# Shaping a minibinder against an F5/8 type C domain

The target was an F5/8 type C domain-containing protein from Aphanomyces astaci. Its site offered β-strands for backbone pairing, a mix of hydrophobic and charged side chains, and flanking loops.

Target sequence: MFDGTDVTCWNSDQGTPQQVLLSFHRHVHIRQVHVMFQGGFVGEDVQFLVTTTESPTEFHALPVSKHFDDGNAMQSVDVSCDNATQLRVVFGKSSDFYGRVTIYELLVWGLEAE

Starting binder, 81 residues: QRRRRRRRTFTVRFIGAGEATVEATVELELPDDDDDEVVEARQRVRARTSNGTEFEFTVAPRREGGRELLVAIRFDHPLLQ

In silico complex, binder last:
């Protein structure tokens, strides 16, 4: 049973999907997402949804998905969305049989919107 | 001369399939006057699991060539060495 998060990582519970929701509290232009997983607990069938200034309460899927390679290297995916206010990362599957993910690092690169 | 301090806030929620949630809101104050400057700050971010455990991760907003690191969550994991 997953017991939560500690100083070293996020360990998810069992099942699918696992999710990370980021709220920027401003609007930004998203360009790239980097994730470092623990090998064996790596996101697959990963989808990216956003809210934007035009639709601030409704998430819509971006036309990008990612199958991260099983391993602990930092990996990236181009995720481009102007005027985003939130980003939801949905781990639809995992290299782990029970659907768990373990994240060591999560980075989002982009630009400030003016 | 007075410089406007930039504040950056983001909220992260880690949401388990069984809806166990870990949430943190981070606020940083950054120098406002040089887009080429790399600023890293370790900040203890208080988050709660279902049993009230605290955790810490690094928040390191920075700018590089006009591109910004909008979110940086780096746990104190074993691969940092």
């Amino acid at each position: 049973m997953f017991d939560g998060t500690d100083v070293t990582c996020w360990n998810s519970d069992q099942g699918t999907p696992q999710q990370v929701l980021l709220s920027f509290h401003r609007h930004v232009h998203i360009r790239q997402v980097h994730v470092m997983f623990q090998g064996g607990f790596v996101g697959e069938d990963v989808q990216f949804l956003v809210t934007t200034t035009e639709s601030p309460t409704e998430f819509h899927a971006l036309p990008v998905s990612k199958h991260f390679d099983d391993g602990n290297a930092m990996q990236s995916v181009d995720v481009s969305c102007d005027n985003a206010t939130q980003l939801r990362v949905v781990f639809g599957k995992s290299s782990d049989f029970y659907g768990r993910v373990t994240i060591y690092e999560l980075l989002v690169w982009g630009l400030e919107a003016e | 001369q007075r410089r406007r301090r930039r504040r950056r806030t983001f909220t992260v929620r880690f949401i388990g399939a069984g809806e166990a949630t870990v949430e943190a809101t981070v606020e940083l104050e950054l120098p406002d006057d040089d887009d080429d400057e790399v600023v890293e700050a370790r900040q203890r971010v208080r988050a709660r699991t279902s049993n009230g455990t605290e955790f810490e991760f690094t928040v390191a907003p920075r700018r590089e060539g006009g591109r910004e690191l909008l979110v940086a969550i780096r746990f104190d994991h074993p691969l940092l060495q």

At the start, binder strand 1 paired with target Q19, L21 and S23, while binder strand 5 paired with target Y104, L106, V108 and G110. Below, residues belong to the binder unless marked as the target's. All structures and binding effects were computed, not measured.

## 1. P78->A

Under P78->A, predicted binding was essentially unaffected. The loop proline had rested against target Y104, whereas alanine found no lasting partner, and neighboring L79 lost its contacts too. This loop apparently contributed little in the starting design, which remained the baseline.

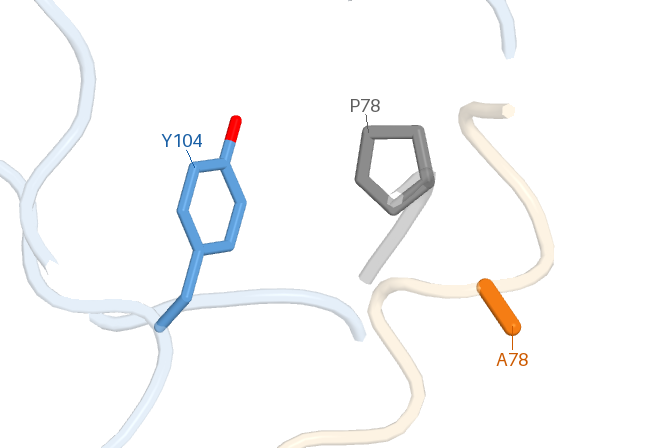
P78->A beside target Y104, with the old side chain gray, the new one orange and the target blue. Dashes in these pictures mark polar contacts in a single prediction; only those that persist from model to model count as bonds in the text.

## 2. G16->K/A17->H/I73->P/H77->E

The complex bearing G16->K/A17->H/I73->P/H77->E was predicted to be far looser than the baseline's, and the binder could not be placed reliably. Proline lacks the amide hydrogen used in strand pairing, so it may have broken the bond from position 73 to target L106. Glutamate at 77 may also have repelled target E105, though neither mutation was isolated.

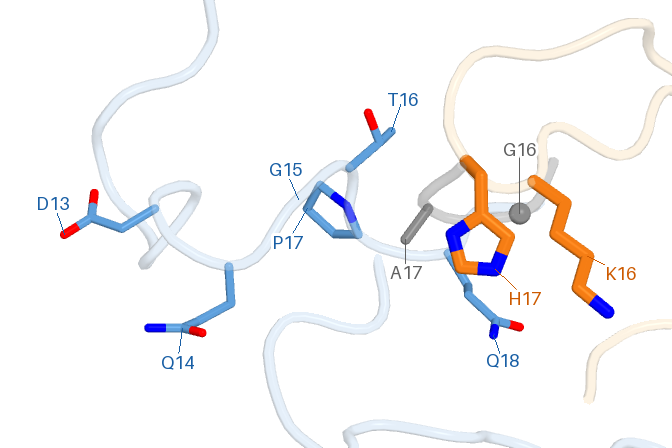
G16->K and A17->H near target residues D13 through Q18.

## 3. V12->I/R13->T/E64->R/A72->S

All told, the V12->I/R13->T/E64->R/A72->S candidate was modelled to bind about as well as the baseline and was not kept. Isoleucine met target L22 as valine had, and threonine preserved the backbone bond to target L21. Positions 64 and 72 had little contact before or after.

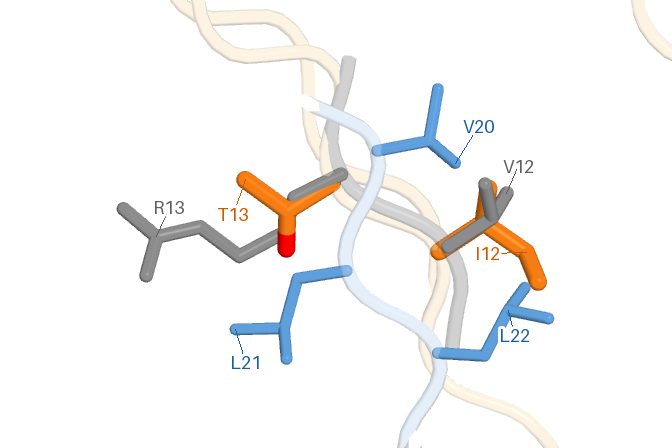
V12->I and R13->T alongside target V20, L21 and L22.

## 4. R13->T

R13->T alone rendered the binder neither more nor less potent in the prediction. Side-chain contact with target L21 disappeared while the backbone hydrogen bond survived, suggesting that strand pairing was what mattered here. The baseline retained arginine.

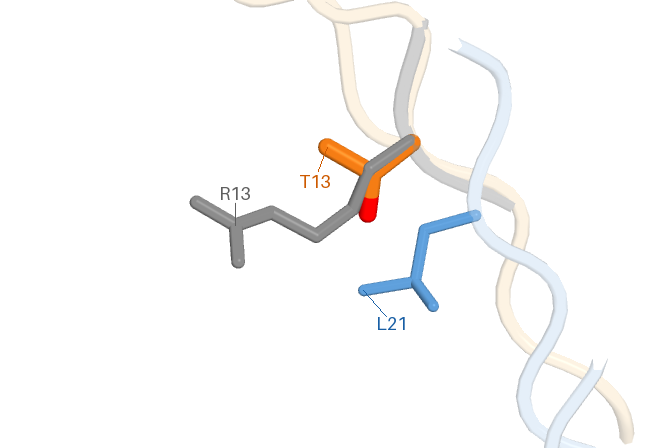
R13->T next to target L21.

## 5. E19->D

Following E19->D, the target was expected to be bound about as well as by the baseline, which stood. Both acids only grazed target D13 from strand 2, so shortening the side chain probably had little to disturb.

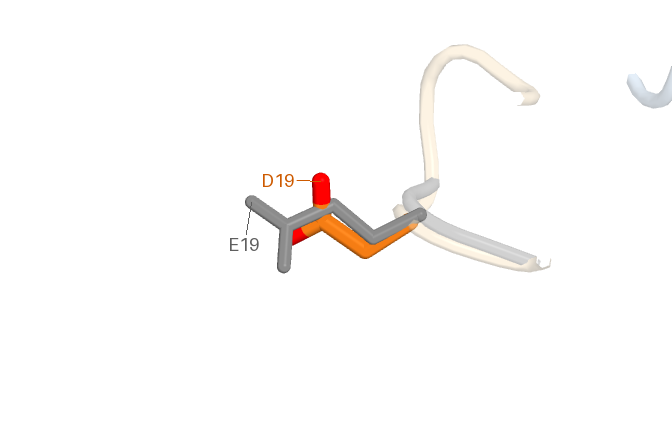
E19->D, with no target residue near enough to draw.

## 6. V22->L

Under V22->L, computed binding was little changed, and valine stayed. The larger strand 2 side chain gave up target T5 and only brushed target W10. D76 also lost its backbone bond to target V7, so these peripheral contacts seemed dispensable.

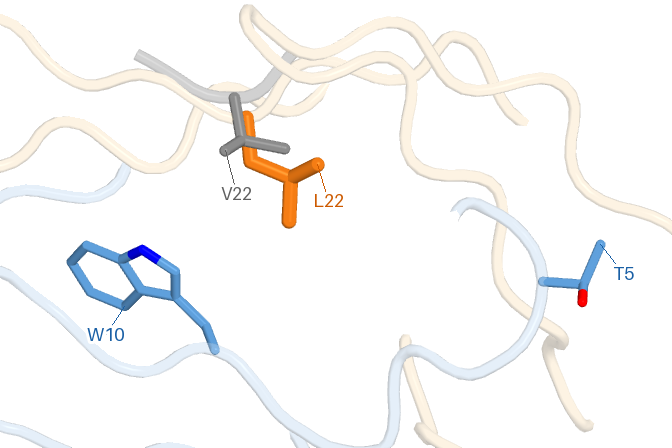
V22->L with target T5 and W10.

## 7. R8->Y/V12->I/G16->D/L79->F

With R8->Y/V12->I/G16->D/L79->F, the complex was predicted to be tighter, and this candidate became the baseline. Tyrosine stayed against target R26 without arginine's like-charge repulsion, at the cost of a salt bridge to target E112. I12 still met target L22. Aspartate gave position 16 a side chain that reached target S12 and D13, although A17 and G18 lost their backbone bonds to the latter.

In the loop, F79 lay against target F2, M36 and Y104, a hydrophobic patch suited to an aromatic ring. No single mutation could be credited.

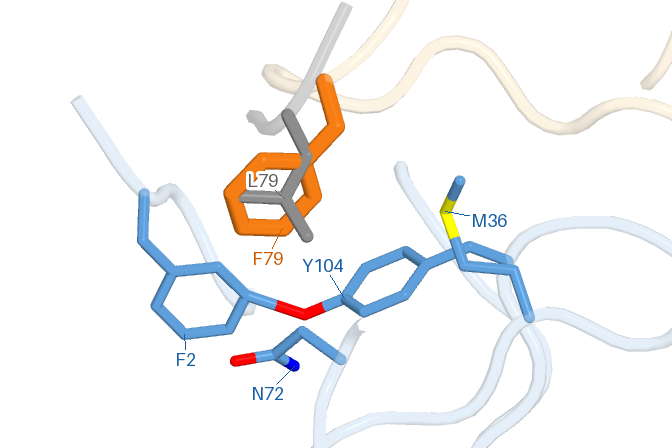
L79->F among target F2, M36, N72 and Y104.

## 8. P78->A

On this baseline, the P78->A candidate was modelled to bind more weakly and was dropped. Alanine lost proline's contact with target F2, and F79 left target M36. The same mutation had been neutral beside L79, so proline's rigidity may have mattered once there was a phenylalanine to position.

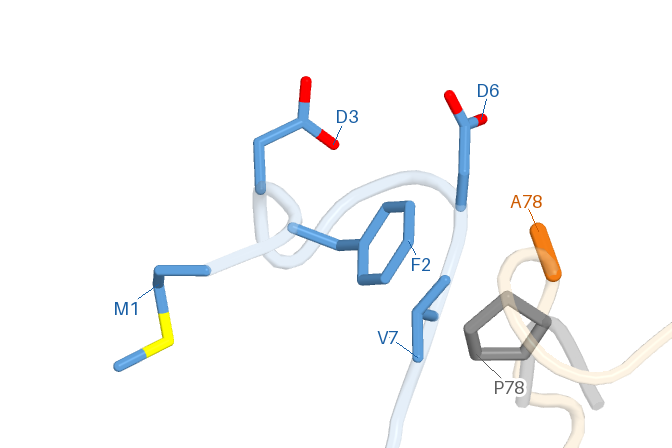
P78->A near target M1, F2, D3, D6 and V7.

## 9. E64->Q/F75->Y/H77->Y/F79->H

E64->Q/F75->Y/H77->Y/F79->H rendered the binder less potent in the prediction. Y75 kept its backbone bond to target Y104 but exchanged target T8, C9 and W10 for target I103. The other mutated residues lost their steady contacts, including the hydrogen bond from position 77 to target E105. The cost may have been shared, and none was kept.

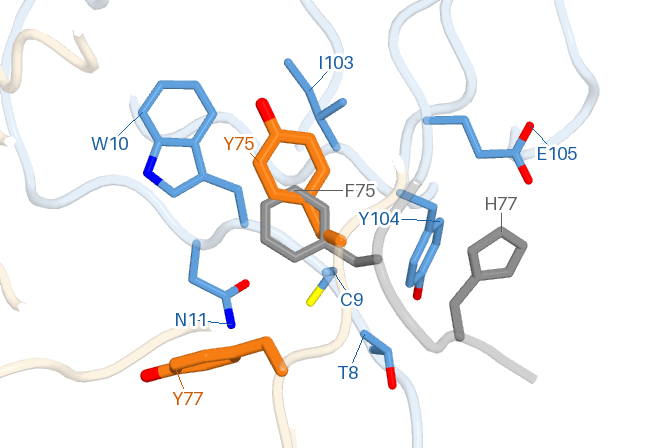
F75->Y and H77->Y with target T8, W10, Y104 and E105.

## 10. I73->N

Following I73->N, the target was expected to be bound far worse than by the baseline. The backbone bond to target L106 survived, so local contacts did not explain the drop, though E68 lost its salt bridge to target R26 farther away. Asparagine is polar and a poor strand former, and may have unsettled strand 5.

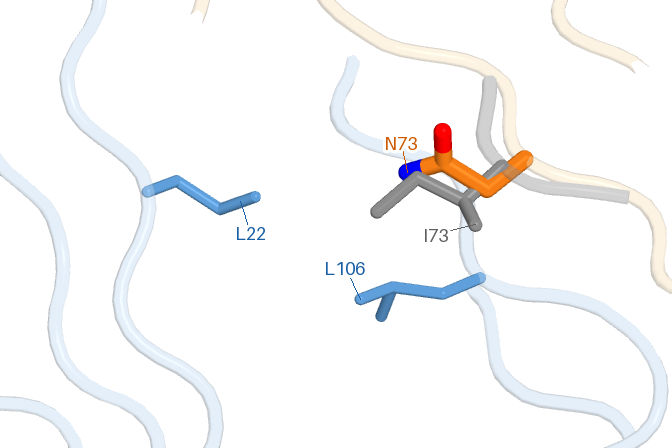
I73->N near target L22 and L106.

## 11. I12->L

Under I12->L, predicted binding was worse, so isoleucine stayed. Both isomers touched target L22, and the contacts offered no explanation. Valine and isoleucine branch at the β-carbon, which favors strand geometry, so leucine may have supported strand 1 less well.

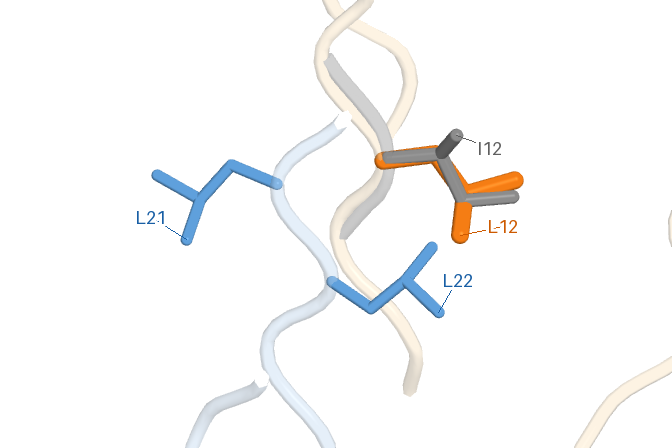
I12->L beside target L21 and L22.

## 12. I12->Y/F75->Y/H77->M/L80->S

The complex bearing I12->Y/F75->Y/H77->M/L80->S was computed to be far looser than the baseline's. Y12 still met target L22, and position 80 had little contact to lose. However, Y75 again left target T8, C9 and W10, M77 lacked histidine's hydrogen bond to target E105, and F79 lost target M36 and Y104. Disruption of this cluster plausibly contributed.

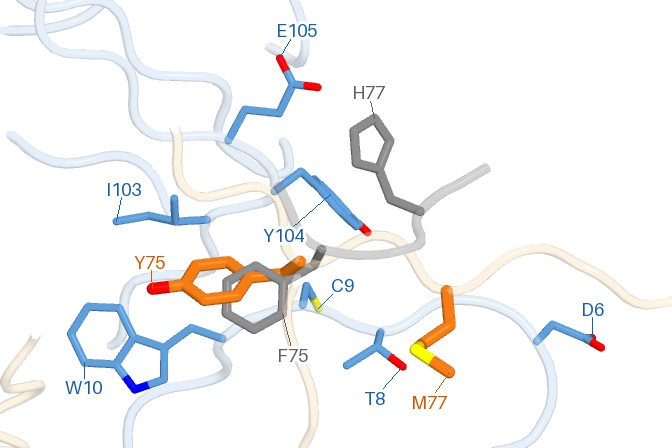
F75->Y and H77->M with target T8, W10, I103, Y104 and E105.

## 13. Y8->N/F10->W/A17->V/F79->E

All told, the Y8->N/F10->W/A17->V/F79->E candidate was predicted to bind more weakly and was discarded. N8 and W10 both touched target R26, and V17 kept the backbone bond to target Q18. Glutamate at 79 abandoned target F2, M36 and Y104. A charge suits that patch poorly, making it a plausible but unproven cause.

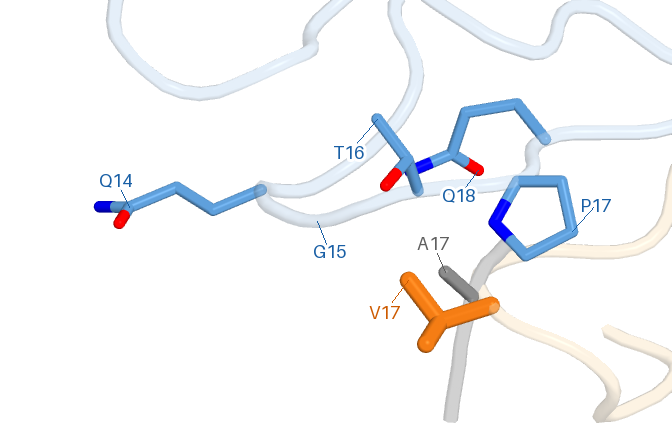
A17->V beside target residues Q14 through Q18.

## 14. F10->Y/E19->I/E68->Q/F75->W

F10->Y/E19->I/E68->Q/F75->W left the binder's modelled potency about the same, and the baseline stood. Y10 hydrogen-bonded to target R26, and W75 added target V7 and I103 to phenylalanine's contacts. Q68 lost the salt bridge to target R26, while position 19 remained out of contact. Gains and losses may have cancelled.

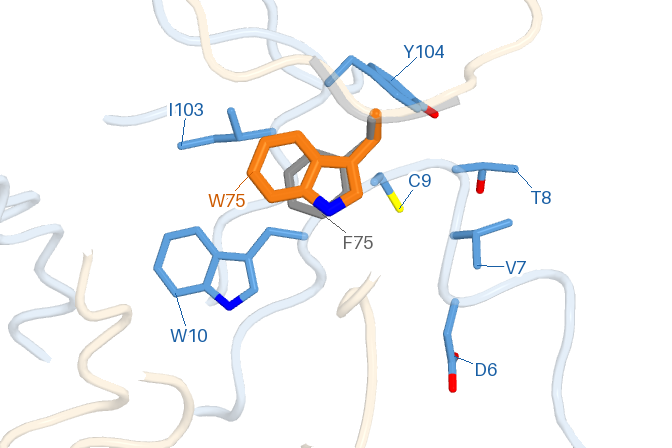
F75->W among target V7, T8, C9, W10, I103 and Y104.

## 15. T11->N

Following T11->N, the target was expected to be bound worse than by the baseline. Asparagine preserved backbone pairing with target S23 but lost both the hydrogen bond and the close fit to target H25. Threonine's short, branched, hydroxyl-bearing side chain apparently supplied a geometry that polarity alone could not replace.

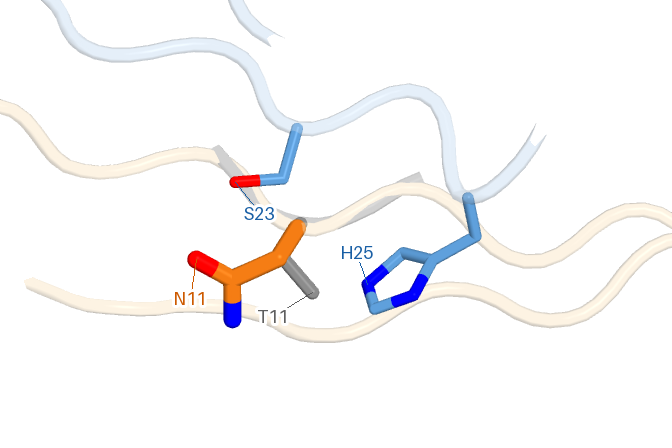
T11->N next to target S23 and H25.

## 16. L70->Q

Under L70->Q, predicted binding was better, and the mutation joined the baseline. Leucine on strand 5 had contacted target V28, V108, W109 and G110. Glutamine instead lay along target L107 and W109, and the binder shifted.

L69 replaced E68 in pairing with target G110, Y8 hydrogen-bonded to target E112, and F10 reached target L22. Meanwhile, F14 left target W10, D16 left target S12 and D13, and F79 left its hydrophobic patch. The benefit probably came from this rearrangement, perhaps because glutamine tolerates exposure better than leucine.

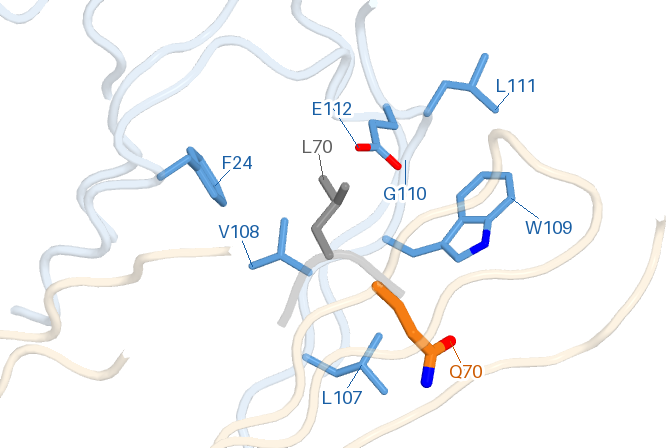
L70->Q with target F24 and target residues L107 through E112.

## 17. A72->S

The complex bearing A72->S was predicted to be about as tight as the baseline's, so alanine stayed. Serine maintained contact with target L107 and added a hydrogen bond to target E105. That bond may merely have repaid the cost of displacing water.

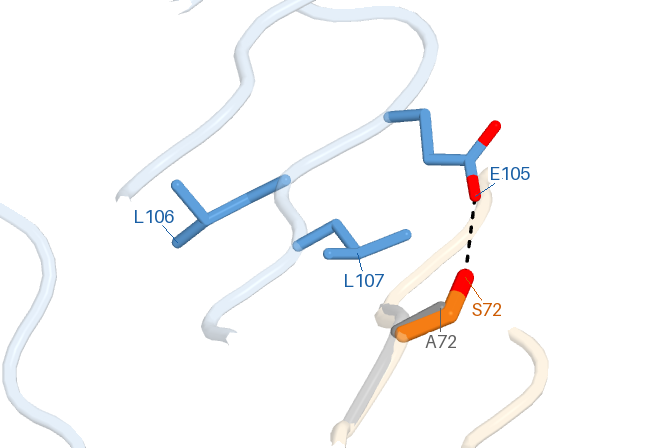
A72->S alongside target E105, L106 and L107.

## 18. Y8->R/T9->M/D16->E/Q70->D

Overall, the Y8->R/T9->M/D16->E/Q70->D candidate was modelled to bind far more weakly and was dropped. The binder shifted again. R8 regained its salt bridge to target E112 but sat near the positive target R26, while E16 hydrogen-bonded to target W10 but approached the negative target D13. M9 stayed against target H25, and the shorter D70 lost target L107, as did A72. Repulsion and poorer strand 5 packing may both have contributed.

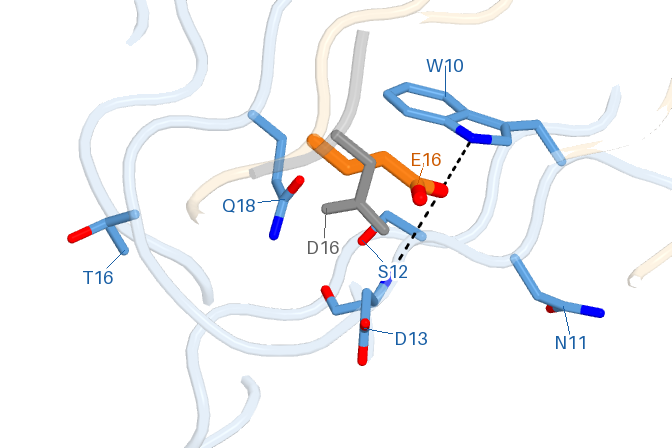
D16->E near target W10, S12, D13 and Q18.

## 19. R6->W/A72->W/R74->H/F79->S

R6->W/A72->W/R74->H/F79->S rendered the binder less potent in the prediction and was not kept. W6 lost arginine's salt bridge to target E112, and H74 reduced the one with target E105 to a hydrogen bond. W72 gained target M74, while F79 had only skimmed the target before its replacement. The lost charge pairs offered the simplest explanation, though neither was tested alone.

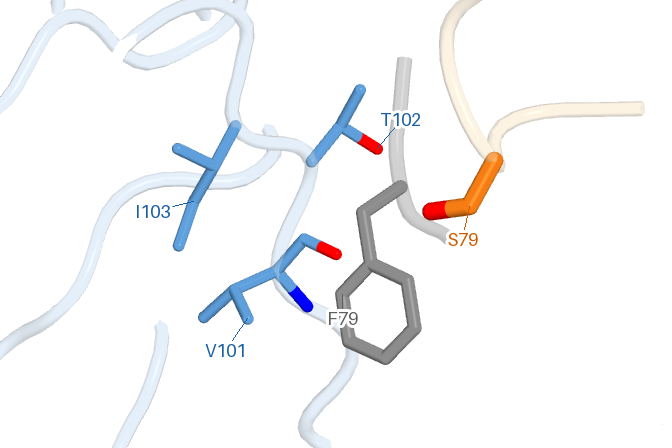
F79->S near target V101, T102 and I103.

## The final design

Candidate 16 was the overall best. It carried R8->Y/V12->I/G16->D/L70->Q/L79->F and was predicted to bind far better than the start, with a confidently modelled interface.

Final sequence: QRRRRRRYTFTIRFIDAGEATVEATVELELPDDDDDEVVEARQRVRARTSNGTEFEFTVAPRREGGRELQVAIRFDHPFLQ

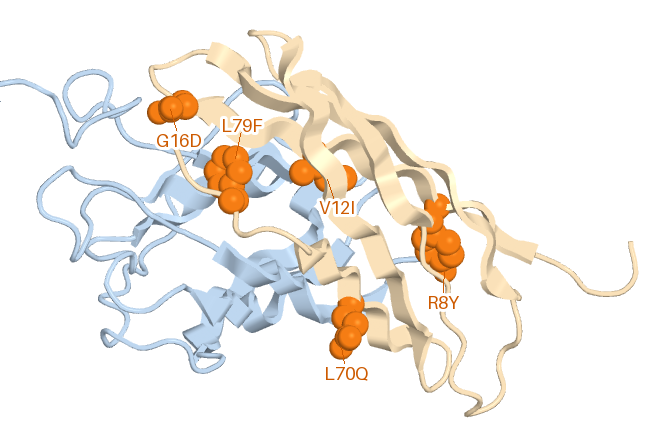
The final complex, with the target pale blue, the binder pale orange and side chains that differ from the start as orange spheres.

## What this target wants from a binder

The predictions favored two paired strands: binder positions 11, 13 and 15 against target S23, L21 and Q19, and the odd positions from 67 to 75 along the target strand from E112 to Y104. They preferred threonine at 11 for target H25, a β-branched hydrophobic residue at 12, isoleucine at 73 and glutamine over leucine at 70.

Less directly, combined mutations pointed to tyrosine at 8 near target R26, phenylalanine or tryptophan at 75, and arginines at 6 and 74 facing target E112 and E105. Proline at 78 helped beside F79, though this was tested only before the binder shifted. Positions 13, 19, 22 and 72 tolerated the single mutations tried.

The predictions argued against asparagine at 11 or 73 and leucine at 12, and more tentatively against proline within a pairing strand or like charges near target R26 and D13. Extra contacts alone did not reliably improve computed binding.